# Designing a minibinder against a Bacillota diphosphokinase

The target is 2-amino-4-hydroxy-6-hydroxymethyldihydropteridine diphosphokinase from a Bacillota bacterium.

Target sequence: MEILIGLGGNLGDRARYLAEAVSYLKDMMAVTSQSDIYESEPWGYMHQPRFLNAVVQAETDLEPLGILDLLKSFEINAGRQEIFRYGPRVIDLDLLAYGDWVFQSCRLTLPHPRMHERLFVLQPLCDFRPDWRHPILGKTARTLCDALLQDTPEAARPWQR

Starting binder sequence: RRVRVLEYRPEGDRVFVRIAPGPFTSGAARRRLDRIVEHLDDDDEIEFSIPADEADDLRLVPR

Computed backbone of the complex, before any changes:
Amino acid sequence: MEILIGLGGNLGDRARYLAEAVSYLKDMMAVTSQSDIYESEPWGYMHQPRFLNAVVQAETDLEPLGILDLLKSFEINAGRQEIFRYGPRVIDLDLLAYGDWVFQSCRLTLPHPRMHERLFVLQPLCDFRPDWRHPILGKTARTLCDALLQDTPEAARPWQR
Amino acid sequence: RRVRVLEYRPEGDRVFVRIAPGPFTSGAARRRLDRIVEHLDDDDEIEFSIPADEADDLRLVPR
């Protein structure tokens, strides 16, 4: 099954944490595509550092909740809970899509319920899959991204190493 | 755990499925639906819609 995973982090060596997350995903599944890294403003809490974001595409035979458990396992270990237990997290891994599935449980909604509203997801996704079609909205990643860029003056920016 | 199929409904080119975990352990997972519910909390349910051409390996297998 083809899947999309969103990566984000705004603490410490953000680029290193993203690279470690990609390395973990490569150990657990066949990563087939990876976006450039983008920088974006934090949501709602203006005193946080800026986020770095990326999107990866992978192939796996795991089921959606099994993938979720893998992602959550990495997030917990990367954060070393006692340092960042009550503050901004060091890495977020989000399952964005699982093929064309529309999936709902208490722990997981697919496609990710907010991905179509997030330039920090759609801009990286368009690096390698501008033709990805949202199974509920019926629109491509490029169409969704272009619509948001018309309405939002502040896009995510390619990050300089 | 054995899967409980609560609803299985064709919807044009897609299939809607609603499932929950069964009350008894079946041993090893044998079907894709059993794998899908394996990580589900006992009091939770899954609803999903998939392309109809992916639905053949989801069918419940009788004991």
């Amino acid at each position: 099954m083809e899947i999309l995973i969103g990566l984000g982090g705004n603490l410490g060596d953000r680029a290193r944490y993203l690279a470690e997350a990609v390395s973990y995903l490569k150990d657990m599944m066949a990563v087939t595509s990876q976006s450039d890294i983008y920088e974006s403003e934090p949501w709602g809490y203006m005193h946080q550092p800026r986020f770095l974001n990326a999107v990866v595409q992978a192939e796996t035979d795991l089921e959606p909740l099994g993938i979720l458990d893998l992602l959550k396992s990495f997030e917990i270990n990367a954060g070393r809970q006692e340092i960042f237990r009550y503050g901004p997290r060091v890495i977020d891994l989000d399952l964005l899509a699982y093929g064309d599935w529309v999936f709902q449980s208490c722990r997981l909604t697919l496609p990710h319920p907010r991905m179509h509203e997030r330039l920090f997801v759609l801009q990286p996704l368009c690096d390698f899959r501008p033709d990805w079609r949202h199974p509920i909205l019926g629109k491509t990643a490029r169409t969704l991204c272009d619509a948001l860029l018309q309405d939002t003056p502040e896009a995510a920016r390619p990050w300089q190493r | 755990r054995r899967v409980r199929v609560l609803e299985y409904r064709p919807e044009g080119d897609r299939v809607f499925v609603r499932i929950a975990p069964g009350p008894f352990t079946s041993g090893a997972a044998r079907r894709r639906l059993d794998r899908i519910v394996e990580h589900l909390d006992d009091d939770d349910e899954i609803e999903f819609s998939i392309p109809a051409d992916e639905a053949d390996d989801l069918r419940l297998v009788p004991r």

Every structure and outcome here is predicted, and none is measured.

1. The first variant applies Ile36Leu, Leu40Asn, Phe48Tyr and Glu54Met to the starting design, our initial reference. The modelled interface deteriorates sharply, leaving no reliable pose. In the reference, binder Ile36, Leu40 and Phe48 cover target Glu63, Leu65, Trp101 and Phe103, while binder Glu54 hydrogen-bonds to Trp101. Added polarity at 40 and 48, or losing that bond, could be responsible.

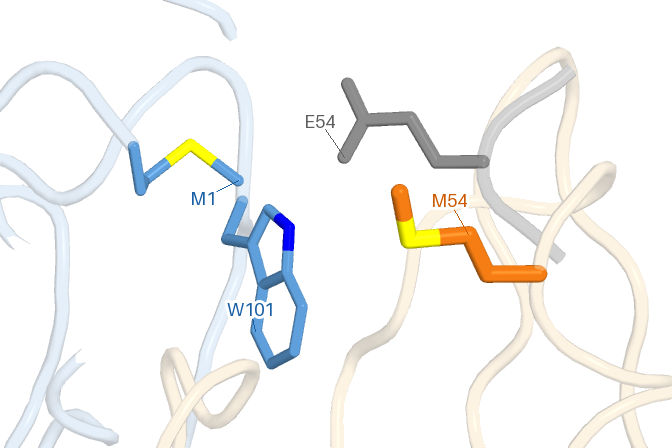
Glu54Met, overlaid on the reference pose near target Met1 and Trp101, with the old side chain gray, the new one orange and target residues blue. The close-ups each come from a single predicted structure, whose polar contacts are dashed; the text goes by what most predictions agree on, which may be fewer bonds.

2. Arg32Leu and His39Gln alter the binder's first helix. Again the modelled interface deteriorates badly, with no dependable placement. Arg32 normally forms a salt bridge with target Glu63, hydrogen-bonds to Tyr98 and lies against Trp101, and leucine can make neither polar bond. Glutamine removes a ring that rests on target Leu65 and Gly66 and bonds to Asp69.

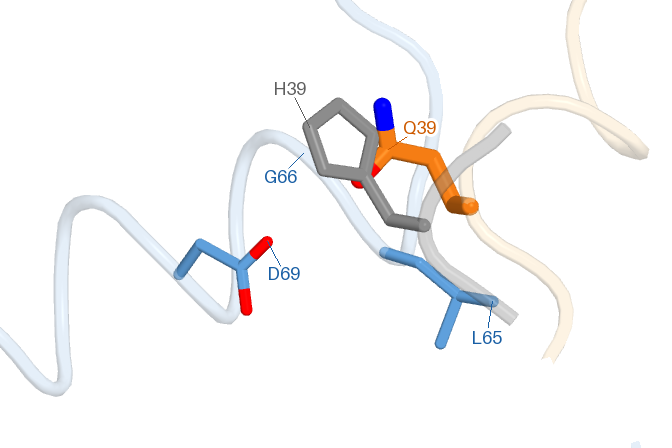
His39Gln beside target Leu65, Gly66 and Asp69.

3. With Ile36Leu, Ile46Leu, Ala52Asp and Glu54Asp, the modelled interface deteriorates severely and docking becomes uncertain. The leucines stay hydrophobic but shift the branching, which may spoil the fit of binder 36 against target Trp101 and of 46, in the third strand, against Phe103. In the second helix, Asp54 has less reach toward Trp101, while Ala52 had no steady contact to lose.

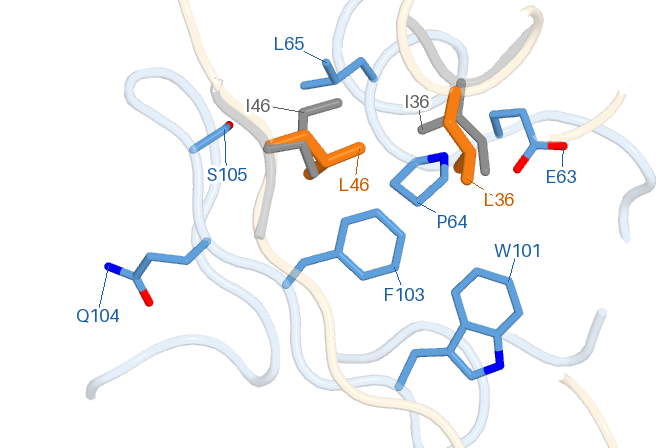
Ile36Leu and Ile46Leu near target Glu63, Leu65, Trp101 and Phe103.

4. Arg32Glu accompanies Glu47Asn, Phe48Ile and Ser49Glu in the third strand. A large deterioration follows, and the model finds no convincing arrangement. Glu32 would face the like charge of target Glu63, and Ile48 removes a ring from target Trp101 and Phe103. Binder 47 and 49 pair with target Gln104 and Val102 through backbone bonds, so their side chains' role is less clear.

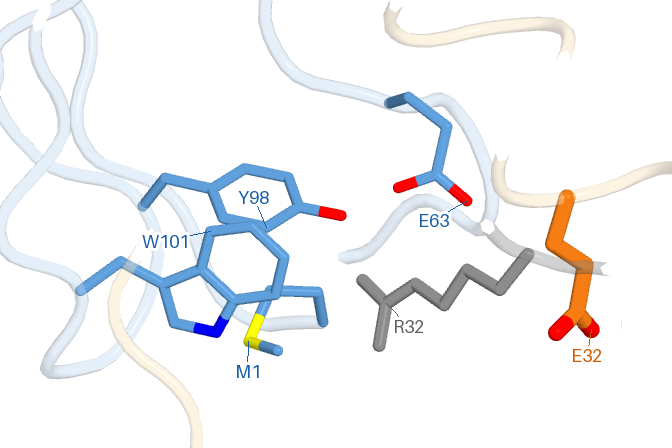
Arg32Glu, overlaid on the reference pose near target Glu63, Tyr98 and Trp101.

5. Next come Ile36Gly, Asp44Trp, Ser49Tyr and Ile50Trp. The modelled interface deteriorates so far that no pose is trustworthy. Glycine strips away packing against target Glu63 and Trp101 and tends to weaken helices. Large rings may also crowd the binder's loop at target Cys106 and its strand at Val102 and Trp101.

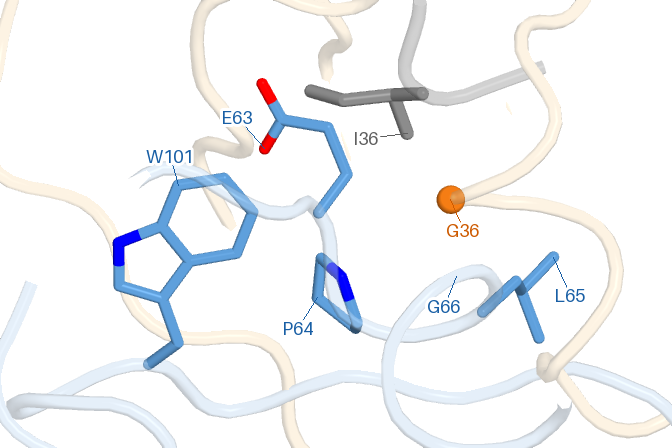
Ile36Gly, overlaid on the reference pose near target Glu63, Leu65 and Trp101.

6. Ile36Met and His39Tyr both fall in the first helix. The modelled interface improves, and this variant becomes the reference. Met36 keeps the contacts with target Glu63 and Trp101. Tyr39 still covers target Leu65 and Gly66, trading the hydrogen bond to Asp69 for a backbone one with Arg107, while binder Asp44 loses its bond to target Cys106. A flexible chain and a larger ring may fit this surface better, but their contributions cannot be separated.

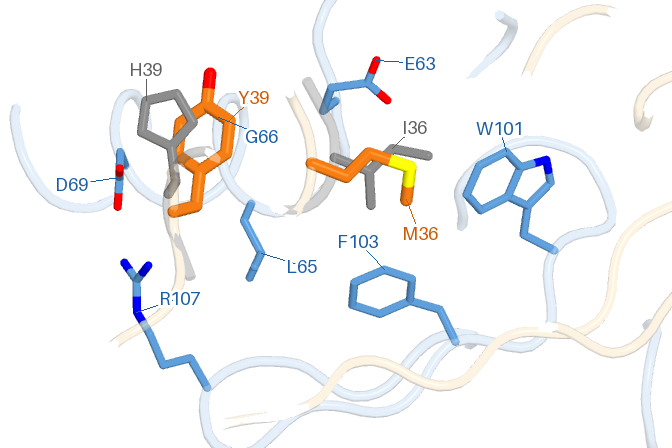
His39Tyr and Ile36Met near target Glu63, Leu65, Gly66, Trp101 and Arg107.

7. This variant carries Arg35Met, Leu40Asn, Pro51Tyr and Glu54Gln. The modelled interface deteriorates heavily, with no settled pose. Met35, in the first helix, cannot keep the binder's second salt bridge to target Glu63. Asn40 puts a polar group by target Leu65, and Tyr51 replaces a compact proline against Asp100. Gln54 could in principle still bond to target Trp101.

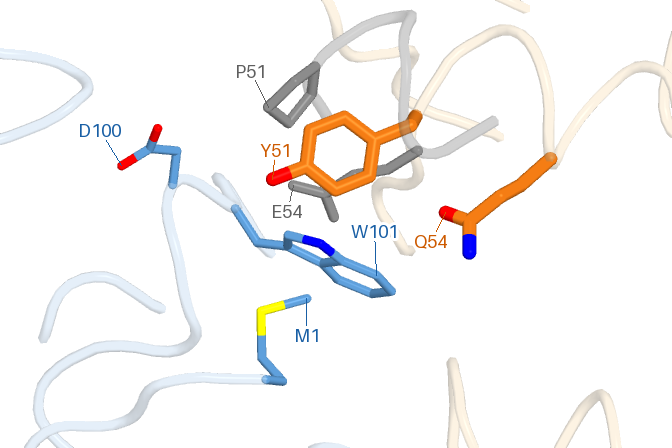
Glu54Gln and Pro51Tyr, overlaid on the reference pose near target Asp100 and Trp101.

8. Under Ser26Asn and Ile50Val, the modelled interface deteriorates. Binder loop position 26 has no steady target contact in either form. Val50 still touches target Trp101 with one carbon fewer, so thinner packing is a plausible cause, though an indirect effect from the loop remains possible.

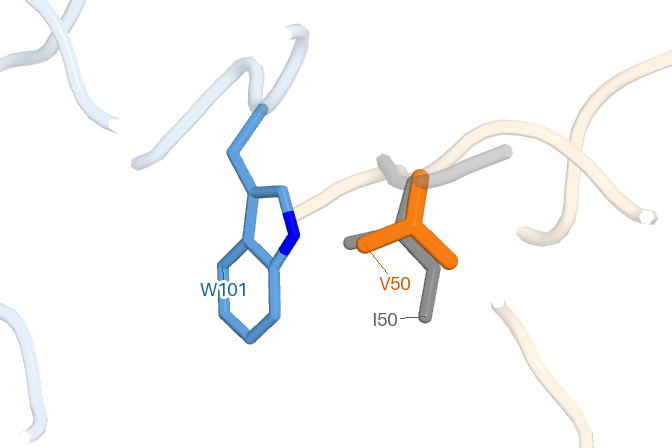
Ile50Val beside target Trp101.

9. Arg32Leu, Arg35Asn, Glu47Gln and Phe48Leu arrive together. The modelled interface deteriorates. Both salt bridges to target Glu63 disappear, as do position 32's contacts with Tyr98 and Trp101. Binder Gln47 keeps its backbone pairing, and Leu48 still meets target Trp101 and Phe103. Binder Met36 shifts from Trp101 to target Leu65 and Phe103, and Tyr39 gains contact with target Asp69, apparently without compensating.

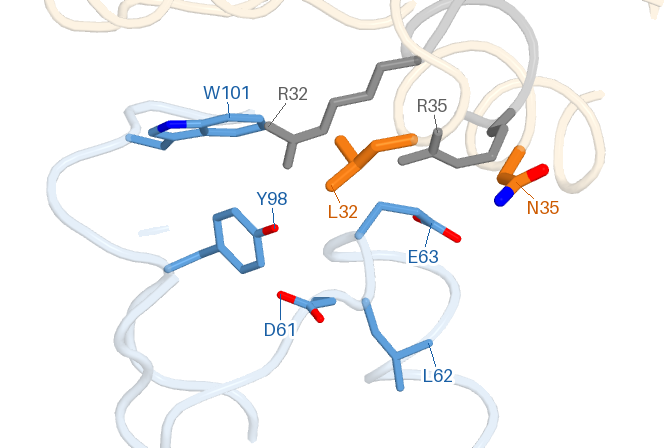
Arg32Leu and Arg35Asn near target Glu63, Tyr98 and Trp101.

10. Two histidines enter through Arg32His and Glu47His, and the modelled interface deteriorates markedly. Shorter and mostly uncharged, His32 retains only packing against target Glu63. His47 keeps its backbone bond to target Gln104 but loses the packing there. Binder Tyr39 and Leu40 also lose touch with target Leu65, suggesting that the disturbance spreads along the helix.

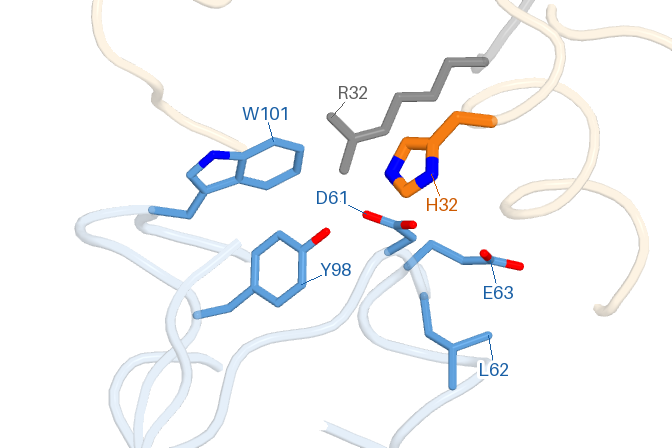
Arg32His near target Glu63, Tyr98 and Trp101.

11. Arg32Ser is paired with Ile46Asn. The deterioration is steep, and the binder has no credible modelled position. Serine lacks the charge and length to bridge target Glu63 and Tyr98. Asparagine puts an amide where the reference's Ile46 meets target Leu65 and Phe103, a hydrophobic patch unlikely to satisfy it.

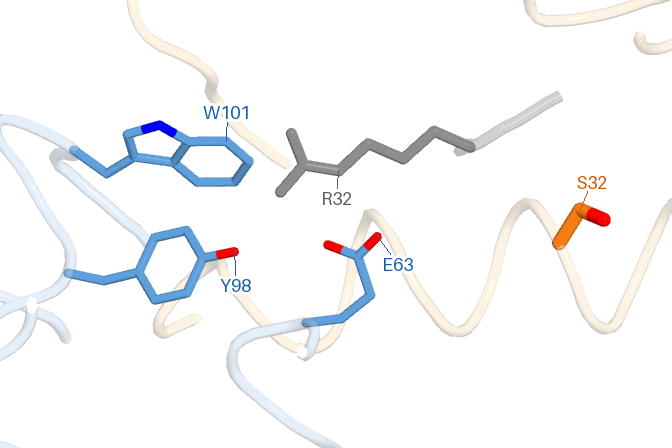
Arg32Ser, overlaid on the reference pose near target Glu63, Tyr98 and Trp101.

12. Ala28Gln, Asp34Glu, Glu54Gln and Asp56Pro leave the modelled interface essentially unchanged, and the reference stays. Binder positions 28, 34 and 56 make no steady target contact before or after. Gln54 preserves the hydrogen bond to target Trp101, so that bond does not appear to need a charge.

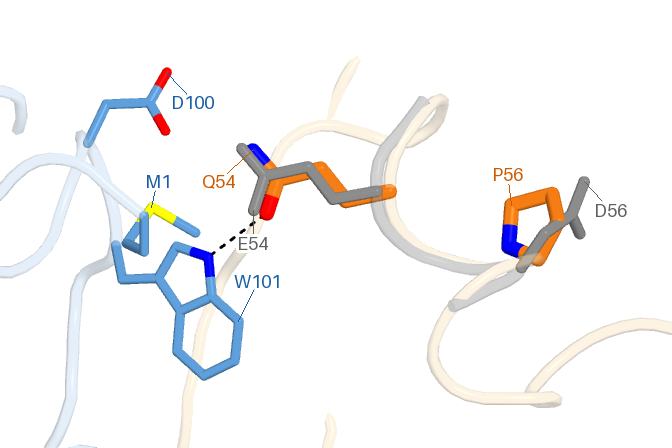
Glu54Gln and Asp56Pro, with target Met1, Asp100 and Trp101.

13. The replacements are Tyr39Arg, Ile46Glu, Glu47Val and Ser49Tyr. Here the modelled interface deteriorates drastically, with no clear docking. Arg39 removes the ring over target Leu65 and Gly66, and Glu46 brings a charge against Leu65 and Phe103. Both seem poor matches, although the replacements along the strand pairing with target Gln104 and Val102 may contribute.

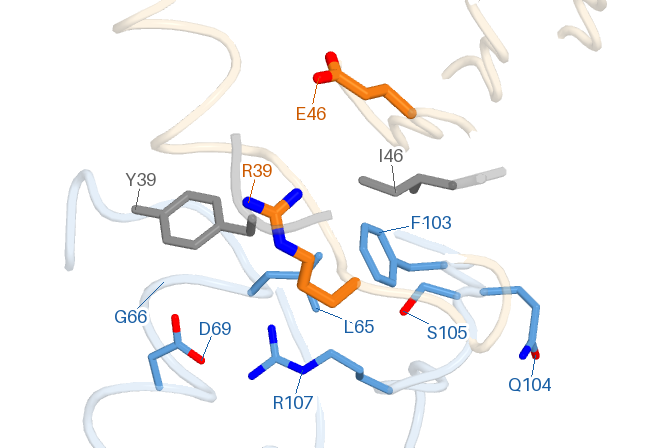
Tyr39Arg and Ile46Glu, overlaid on the reference pose near target Leu65, Gly66 and Phe103.

14. Phe24Asp, Asp44Gln, Asp53Ser and Glu54Gln are combined. The modelled interface improves, making this the new reference. Binder Gln44 still touches target Cys106 and Gln54 still bonds to Trp101. Asp24, in a loop, and Ser53, in the second helix, make no steady contact, and binder Leu40 loses target Leu65. These contacts do not explain the gain, and Glu54Gln brought no evident benefit in variant 12.

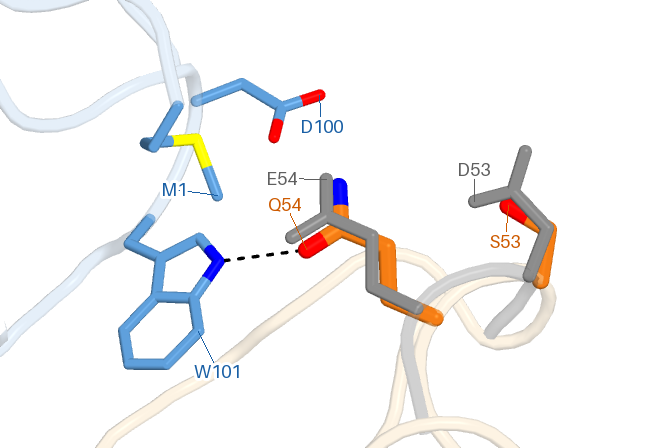
Glu54Gln and Asp53Ser, with target Met1, Asp100 and Trp101.

15. With Arg32Asn and Ser49Trp, the modelled interface deteriorates greatly. Asn32 only grazes target Glu63 and loses Tyr98 and Trp101, and binder Met36 also leaves Trp101. Binder Trp49 keeps its backbone bond and adds packing on target Val102, while binder Arg14 gains a salt bridge to target Asp100. These additions apparently cannot offset the losses.

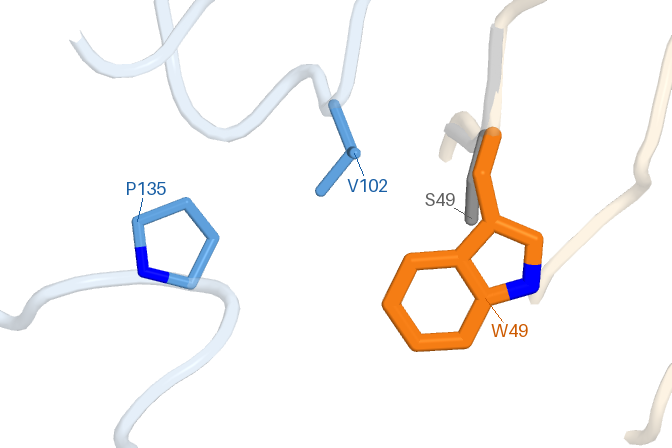
Ser49Trp near target Val102 and Pro135.

16. This variant introduces Arg32Glu, Gln44Lys, Phe48Asn and Pro51Ala. The modelled interface deteriorates sharply, without a reliable pose. Likely causes include repulsion between binder Glu32 and target Glu63, and a small polar Asn48 replacing the ring against Trp101 and Phe103. The other replacements may disturb contacts with target Cys106 and Asp100.

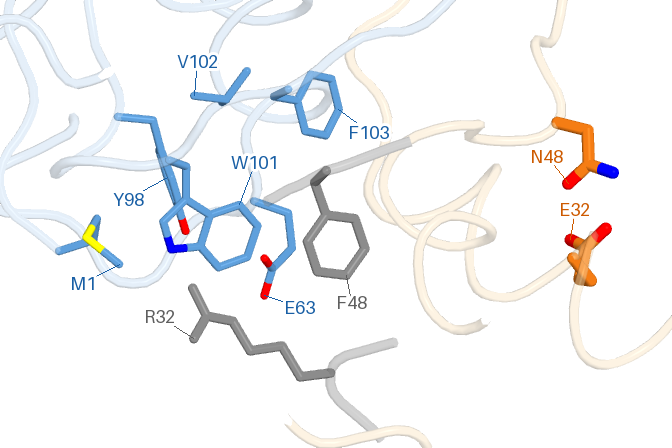
Arg32Glu and Phe48Asn, overlaid on the reference pose near target Glu63, Tyr98, Trp101 and Phe103.

17. Arg32Ser, Tyr39Phe, Phe48Tyr and Leu58Tyr produce a large deterioration of the modelled interface. Ser32 scarcely reaches target Glu63, and Tyr48 keeps target Phe103 but loses Trp101. Phe39 retains packing on target Leu65, Gly66 and Asp69 and makes a backbone bond to Arg107, while Tyr58, in the second helix, still touches Trp101. The contacts thus point toward binder positions 32 and 48.

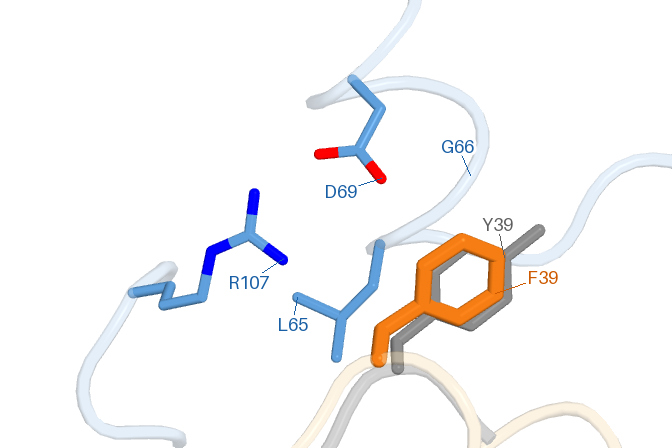
Tyr39Phe near target Leu65, Gly66, Asp69 and Arg107.

The best design overall is variant 14, whose confidently predicted interface improves on the start. It carries Phe24Asp, Ile36Met, His39Tyr, Asp44Gln, Asp53Ser and Glu54Gln.

Final binder sequence: RRVRVLEYRPEGDRVFVRIAPGPDTSGAARRRLDRMVEYLDDDQEIEFSIPASQADDLRLVPR

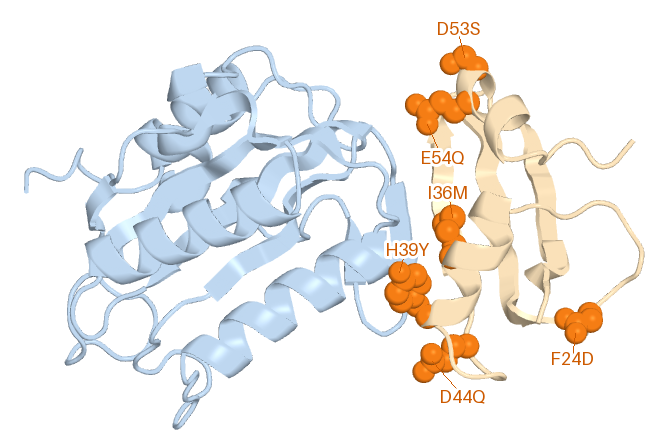
The final complex, with the target pale blue, the binder pale orange and side chains that differ from the start as orange spheres.

The predictions favor long, positive side chains facing target Glu63, supplied by binder Arg32 and Arg35. Arg32 also reaches target Tyr98 and Trp101, and every variant replacing it fares worse, although none changes it alone.

Around target Leu65, Trp101 and Phe103, they favor well-fitted hydrophobic groups: binder Met36, Ile46, Phe48 and Ile50, with an aromatic ring at 39 over Leu65 and Gly66. Binder 54 suits a hydrogen-bonding partner for Trp101, either glutamine or glutamate. Binder 47 and 49 should keep their backbone pairing with target Gln104 and Val102.

The predictions argue against negative charge opposite Glu63, polar or smaller side chains in the hydrophobic patch, and adding peripheral contacts at the expense of these central ones.